Fitting a nanobody to the helical face of a sugar transporter subunit

A helical protein surface poses an awkward chemical problem. Greasy side chains that favor burial lie beside polar and acidic ones that favor water, and a binder has to cover the first kind without stranding the second. The target here, subunit IIA of a PTS lactose/cellobiose transporter from Eubacteriales, offered such a face, with isoleucine, valine and methionine set among serine, threonine and glutamate.

The target sequence: MENLEITAVTLISNAGMAKSAAFEALQCVKSGSKEEAFKKLEEGDAYFSEAHRIHADLIQREAAGEDIKASLLMMHTEDQLNSAEMIRSLVRELIDVLI

The starting nanobody, 125 residues long: QVQLVESGGGSVQAGGSLRLSCAASGKTSNINIYGWFRQAPGKEREGVAALLKIEGFTYYADSVKGRFTVSLDNAKNTVYLQMNSLKPEDTALYYCAALSPPIKYFDEPENIDYWGQGTQVTVSA

The predicted pose of the binder on its target:
Amino acid sequence: MENLEITAVTLISNAGMAKSAAFEALQCVKSGSKEEAFKKLEEGDAYFSEAHRIHADLIQREAAGEDIKASLLMMHTEDQLNSAEMIRSLVRELIDVLI
Amino acid sequence: QVQLVESGGGSVQAGGSLRLSCAASGKTSNINIYGWFRQAPGKEREGVAALLKIEGFTYYADSVKGRFTVSLDNAKNTVYLQMNSLKPEDTALYYCAALSPPIKYFDEPENIDYWGQGTQVTVSA
């Protein structure tokens, strides 16, 4: 039971780092370095992948019959994962347009 | 590399308070989770509290909820653990911990990237 809280917080932390990396990548636009921007975005992809892996594990556990209780914290994992995915994708497109 | 140095440990009577500090130095820009663990004699090291640097989210073990508060001073790169209403069961060596991304489950000691050397807390009846 306590593991779901830790799982949720761990997911949220990785999603947050992915978003932070995406915003840092966008800052590289100021220096005109597309290569640095994409490198930073790739670092964030690793963080996003970990958040996504945790989420996929939760989905698989529920599908296997585990009772994954809904909560505000668990719903927060969904919004943080979605926002990280969206921001990551948007920043990738913006780098191509702005440089 | 990140270095973690704890301070603030000591002896106190049950019901008392202590504030632990953990000064972080080095490449702290990659750290998103700071945590506190403790290890009582003859027991395994256990997670006590954690703080997410970016999100400001905090986590507490059930045994310390409502009594302990974790906080961060970003300007000083220092993590605090305020321990109130201390009990003899809180007697342990307290360790500061840090994780870098990708973040693993932070309640498992084998997943921690950086450890401090620990500071002793002794609570007498």

All structures and outcomes here were computed rather than measured, with each effect resting on how a structure prediction model rated the interface. Residues are numbered sequentially along each chain, not by an antibody scheme.

At the start, the nanobody's CDR1 loop lay against target Ser13 and Met17, CDR2 covered a patch around Val9, Ile12 and Leu73, and CDR3 stretched from Ile6 to Tyr47 and Glu50. Each variant made one change to the nanobody and was compared with the template, the best design up to that point.

Asp107Glu, in CDR3, reduced predicted binding. The aspartate had rested against target Ile6, whereas the glutamate could not be placed reliably. Since the charge was the same, the extra methylene may have been hard to accommodate.

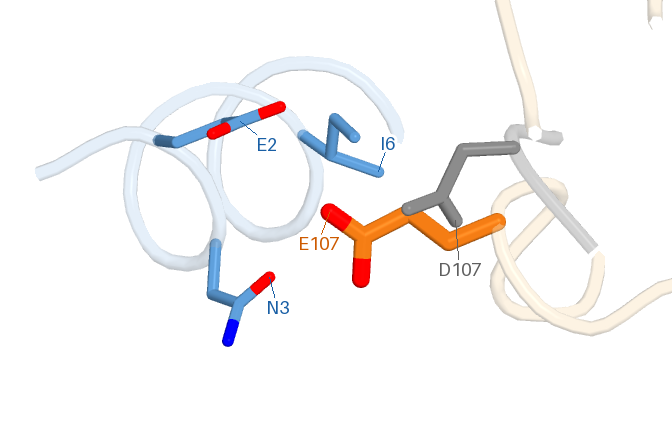
Asp107Glu near target Glu2, Asn3 and Ile6, with the old side chain in gray, the new one in orange and target residues in blue. Only one of the repeated predictions is pictured each time, with dashes for its possible hydrogen bonds; the description keeps to bonds found in a majority of the models.

Leu52Ser, in CDR2, gave a large predicted gain and became the template. Leucine had pressed against target Val9 and Ser13, while serine only grazed Ser13, and binder Ile103 lost its packing against target Asn14. Losing contacts does not explain a gain, but the leucine may have crowded the helix where a small polar residue could sit comfortably.

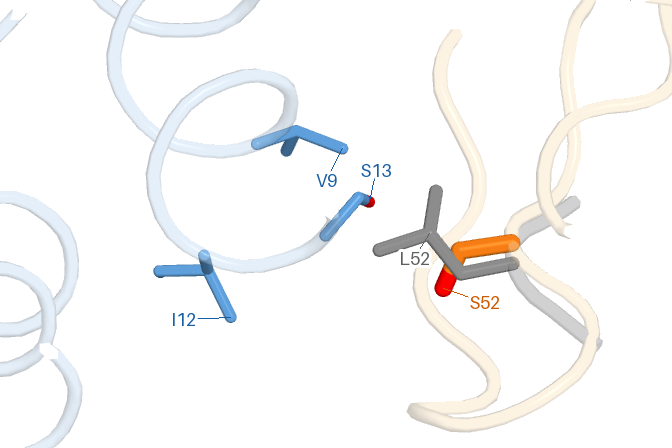
Leu52Ser with target Val9, Ile12 and Ser13.

With Phe106Pro, in CDR3, the design ranked lower. The aromatic ring had covered target Ile6 and Val9, and proline reached only Ile6. Other contacts went too, including the hydrogen bond from binder Asn32 to the backbone of target Ser13. Proline probably supplied too little nonpolar surface, and it may also have bent the loop.

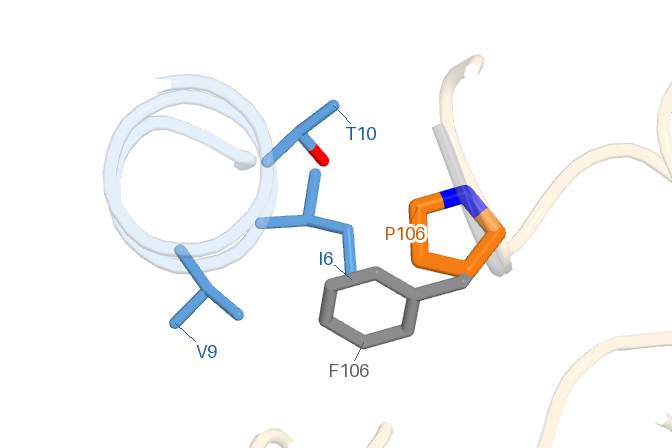
Phe106Pro with target Ile6, Val9 and Thr10.

Phe57Leu, in CDR2, improved predicted binding and was carried forward. Phenylalanine had touched target Val9, Ile12, Leu73 and His76. Leucine gave up the histidine but kept the aliphatic residues, which suggests that a compact, branched side chain fitted this greasy patch better than a flat ring.

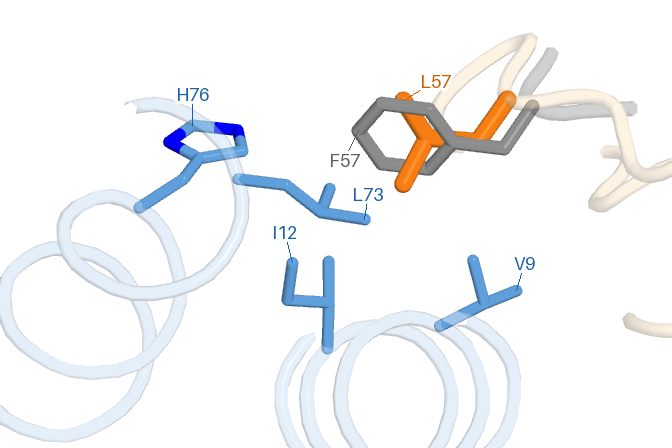
Phe57Leu with target Val9, Ile12, Leu73 and His76.

Lys104Arg, in CDR3, left predicted binding essentially unchanged, so the template kept its lysine. That lysine had formed a salt bridge with target Glu50, while arginine merely brushed Glu50 and Thr10. The bridge itself was apparently dispensable when a long, positive side chain remained.

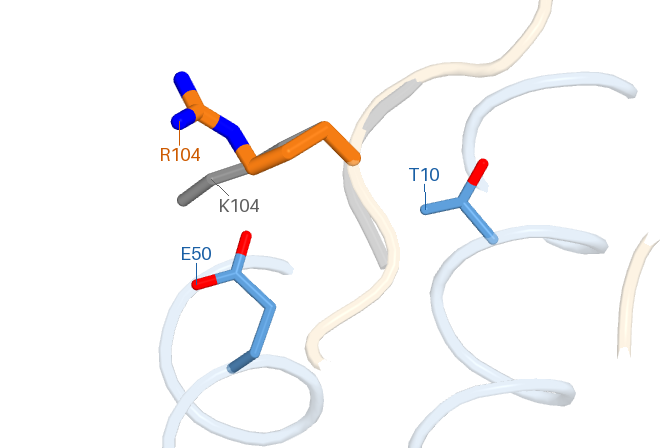
Lys104Arg with target Thr10 and Glu50.

Pro101Gly made the nanobody much less likely to bind, by the model. This CDR3 proline had lain against target Met17 and Tyr47. Glycine kept only a faint touch on Tyr47, and the neighboring binder Pro102 lost contact with target Glu50. Proline provides both a nonpolar ring and a stiff backbone, and removing them together probably accounted for the size of the loss.

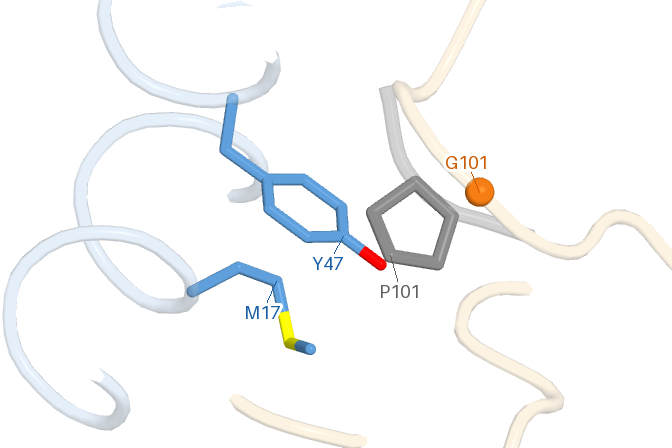
Pro101Gly with target Met17 and Tyr47.

Lys104Glu produced a predicted loss. The salt bridge to target Glu50 gave way to a slight contact with Thr10, and binder Pro101 and Pro102 slipped from target Met17, Ala46 and Tyr47. Placing an acid near Glu50 may have repelled this stretch of CDR3.

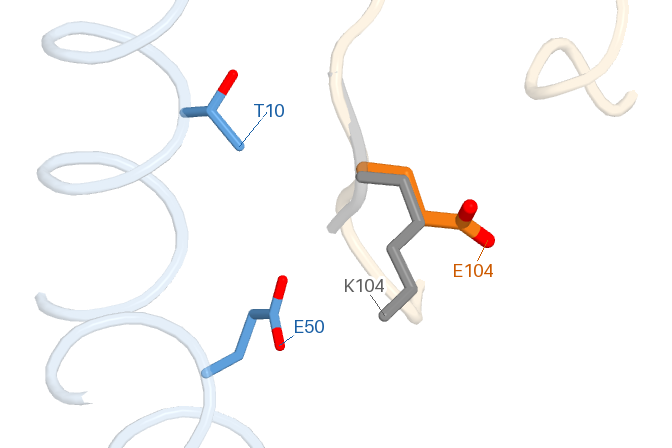
Lys104Glu with target Thr10 and Glu50.

Ile54Asp, in CDR2, ranked lower than the template. Isoleucine had leaned on target Met17, which aspartate hardly reached. Binder Asn32 gained a hydrogen bond to target Ser13, but Pro102 lost target Ala46. A carboxylate is costly to take out of water, and it was probably a poor partner for the methionine.

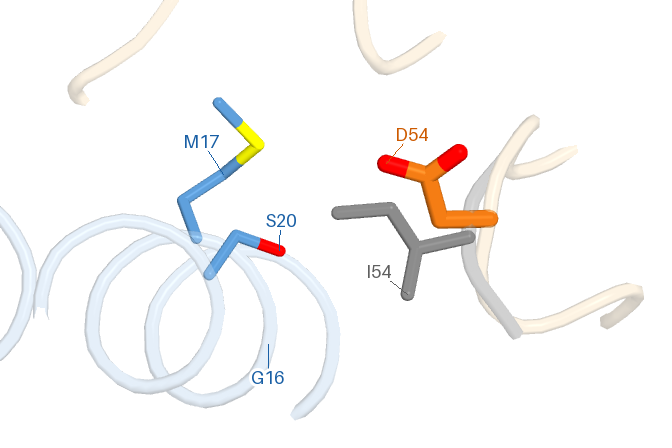
Ile54Asp with target Gly16, Met17 and Ser20.

For Ser29Asp, in CDR1, predicted binding was reduced. Neither side chain made a lasting contact with the target, and the only difference seen was that binder Pro102 left target Ala46. The contacts offered no clear explanation.

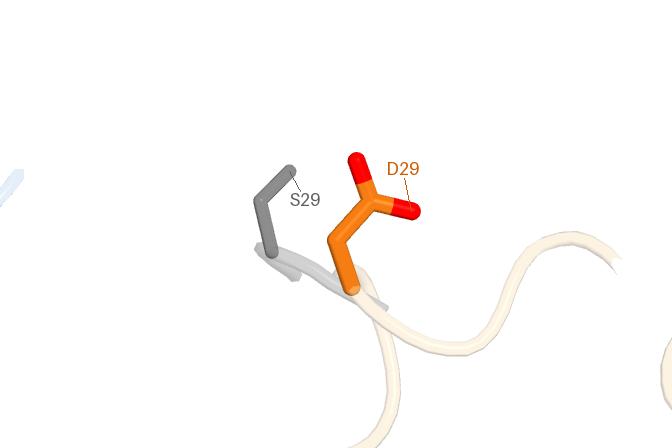
Ser29Asp, with no target residue close enough to be drawn.

Pro102Arg brought a large predicted loss. The proline had nestled against target Ala46, Tyr47 and Glu50, and the model found no dependable arrangement with arginine. Although a positive charge near Glu50 might look attractive, the site seemed to need the compact ring or the loop shape it imposed.

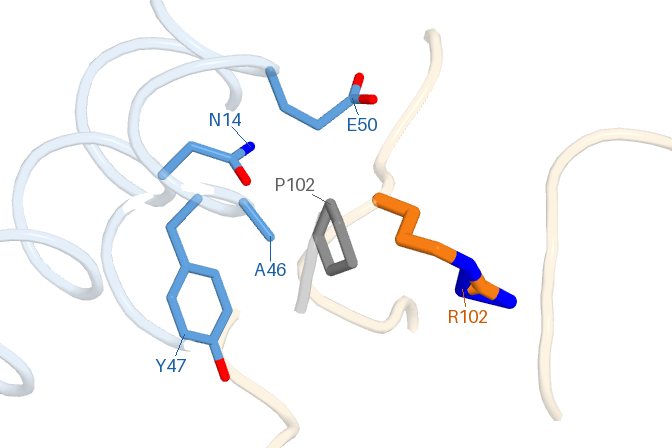
Pro102Arg with target Asn14, Ala46, Tyr47 and Glu50.

Tyr59Gln, in CDR2, sharply reduced predicted binding. Tyrosine had spanned target Glu5 and Ile6, but glutamine retained only Glu5. A flexible amide was probably no substitute for a broad ring laid over the isoleucine.

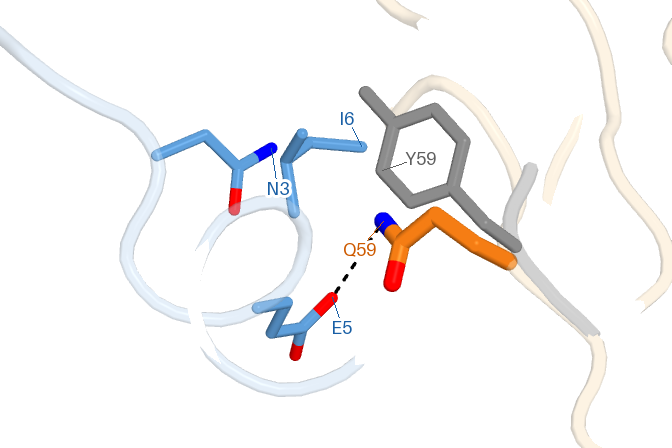
Tyr59Gln with target Asn3, Glu5 and Ile6.

After Glu55Leu, also in CDR2, the design ranked far lower. Glutamate had rested along target Ile12, while the leucine's placement was uncertain. A hydrophobic neighbor evidently did not guarantee that a hydrophobic replacement would suit. Glutamate may have used its methylenes against Ile12 while keeping its charged tip in more polar surroundings.

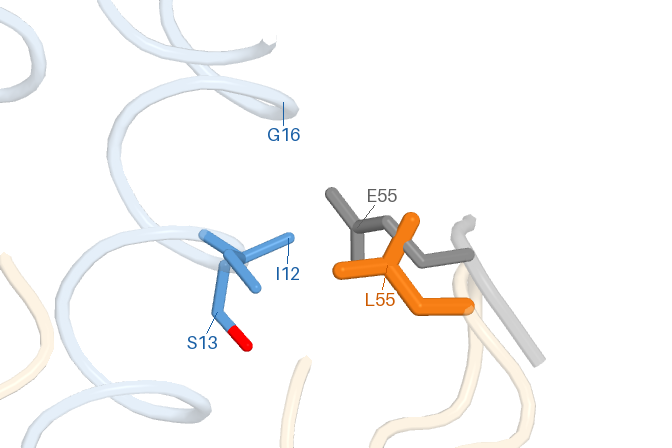
Glu55Leu with target Ile12, Ser13 and Gly16.

Lys104Asn left the design less likely to bind, by the model. Asparagine made no bridge to target Glu50 and only skimmed Thr10, while binder Pro102 lost Ala46, Tyr47 and Glu50 on the target. Taken with the arginine and glutamate results, this suggested that a long, positive residue helped keep the neighboring loop seated.

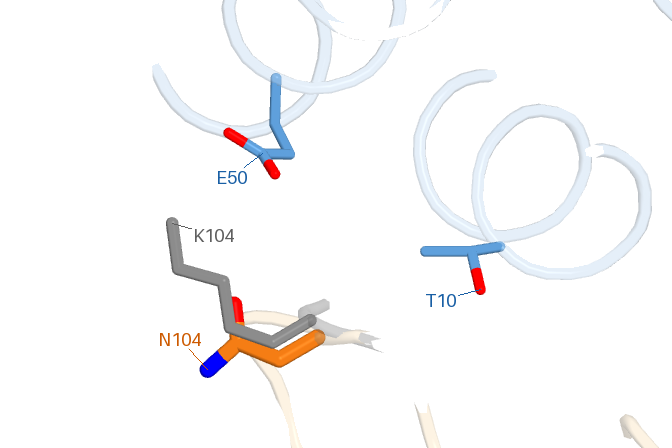
Lys104Asn with target Thr10 and Glu50.

Glu55Gln lowered predicted binding. Glutamine preserved the contact with target Ile12, though binder Pro102 came away from target Ala46 and Glu50. The two side chains are nearly the same shape, so the charge seemed to matter, although no salt bridge was seen to account for it.

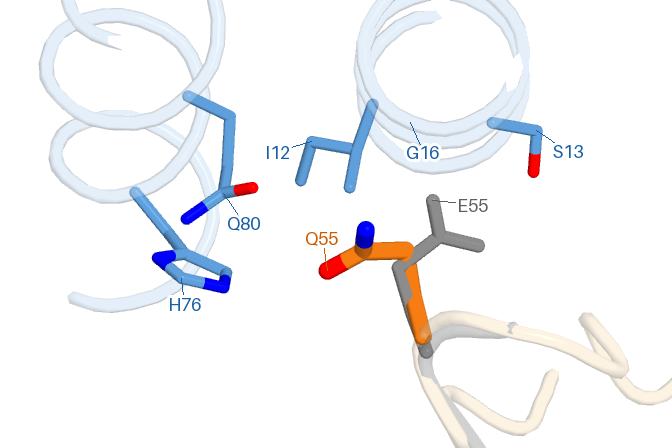
Glu55Gln with target Ile12, Ser13, Gly16, His76 and Gln80.

Ile54Leu yielded a predicted gain and became the new template. Where isoleucine had touched target Met17, leucine reached both Met17 and Gly16. Glycine leaves a shallow hollow on a helix, and leucine, which branches farther from the backbone, may have settled into it while keeping the nonpolar character that aspartate had lacked.

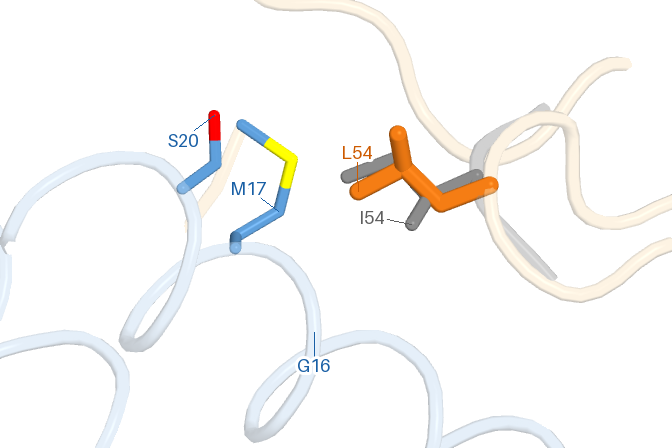
Ile54Leu with target Gly16, Met17 and Ser20.

Lys104Arg, tried on this template, again made no appreciable difference to predicted binding, and lysine stayed. By now the lysine no longer bridged to target Glu50, and both side chains only grazed Thr10. This was consistent with charge or length mattering more than a particular pairing.

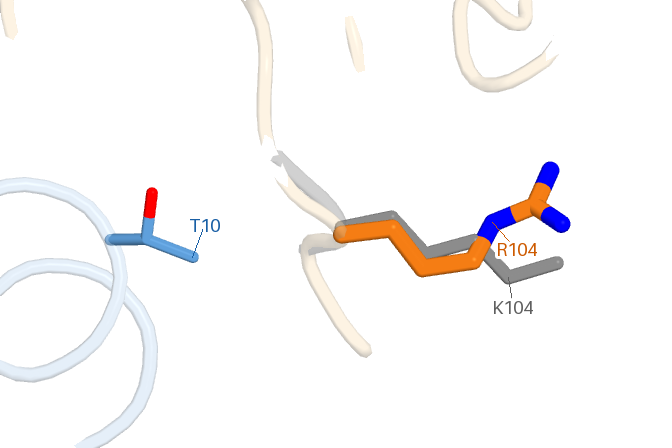
Lys104Arg with target Thr10.

Glu55Asp caused a steep drop in predicted binding. The shorter acid exchanged a firm contact with target Ile12 for glancing ones with Ile12 and Ser13. Binder Ser52 gained a hydrogen bond to target Ser13, but Asn32 and Ile33 lost their hold on that residue, and Pro101 lost target Met17. Alongside the leucine and glutamine results, this implied that the position needed both the reach and the charge of glutamate.

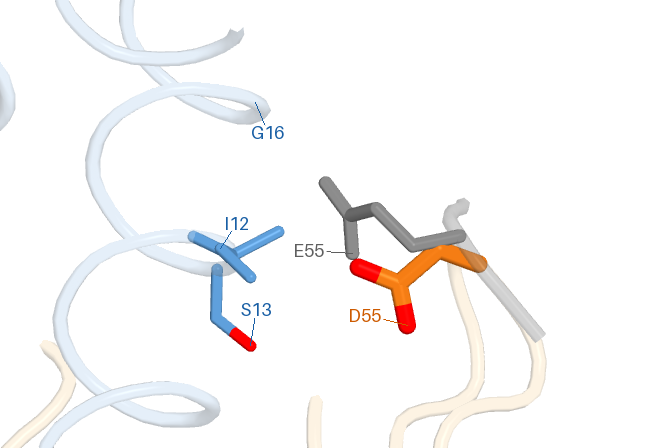
Glu55Asp with target Ile12, Ser13 and Gly16.

Thr58Pro, in CDR2, ranked much lower. Threonine had only brushed target Glu5, and proline only brushed Val9, so direct contacts explained little. Proline restricts the backbone and lacks an amide hydrogen, and it may have distorted the segment carrying binder Leu57 and Tyr59.

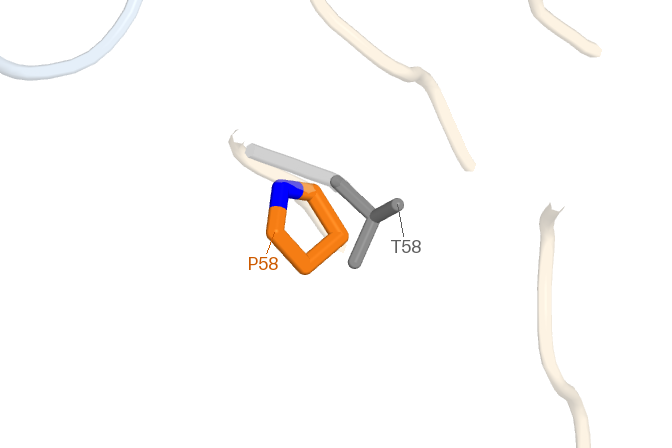
Thr58Pro, with no target residue close enough to be drawn.

The best design overall combined Leu52Ser, Phe57Leu and Ile54Leu, all in CDR2. It ranked far higher than the starting nanobody, and its interface was predicted with confidence.

Its sequence: QVQLVESGGGSVQAGGSLRLSCAASGKTSNINIYGWFRQAPGKEREGVAALSKLEGLTYYADSVKGRFTVSLDNAKNTVYLQMNSLKPEDTALYYCAALSPPIKYFDEPENIDYWGQGTQVTVSA

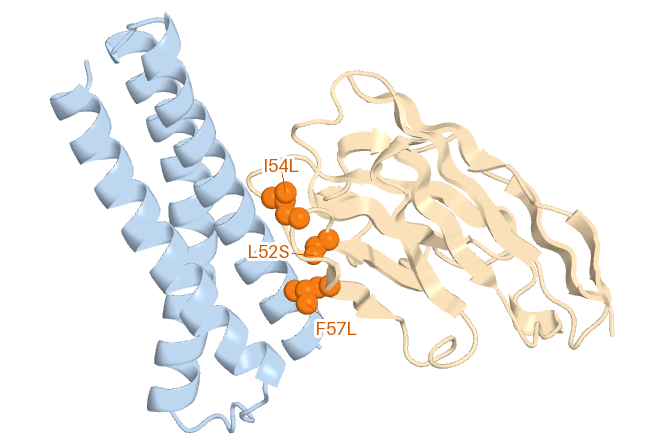
The whole final complex, with the target in pale blue, the binder in pale orange and the side chains that differ from the start as orange spheres.

On this target, the predictions favor nonpolar side chains of well-matched size along the helix running from Glu5 to Met17. In the binder, that means aromatic rings at 59 and 106 over target Ile6, leucine at 57 against Val9, Ile12 and Leu73, and leucine at 54 over Gly16 and Met17. They also favor a small serine at 52, and prolines at 101 and 102 against target Tyr47.

Among the charged binder positions, the model prefers glutamate at 55, aspartate over glutamate at 107, and lysine or arginine at 104. The final interface also included hydrogen bonds from binder Asn32, Ile103 and Tyr105 to target Ser13, Asn14 and Glu2, respectively, and a salt bridge from framework Lys65 to target Glu5, though none of those binder positions was varied.

The predictions argue against leucine's bulk at 52, new acids at 29, 54 or 104, proline at 58 or 106, and giving up the proline pair in CDR3. Above all they favor fit over the number of contacts, since some changes that shed contacts ranked higher, while a single methylene added at 107 or removed at 55 brought a predicted loss.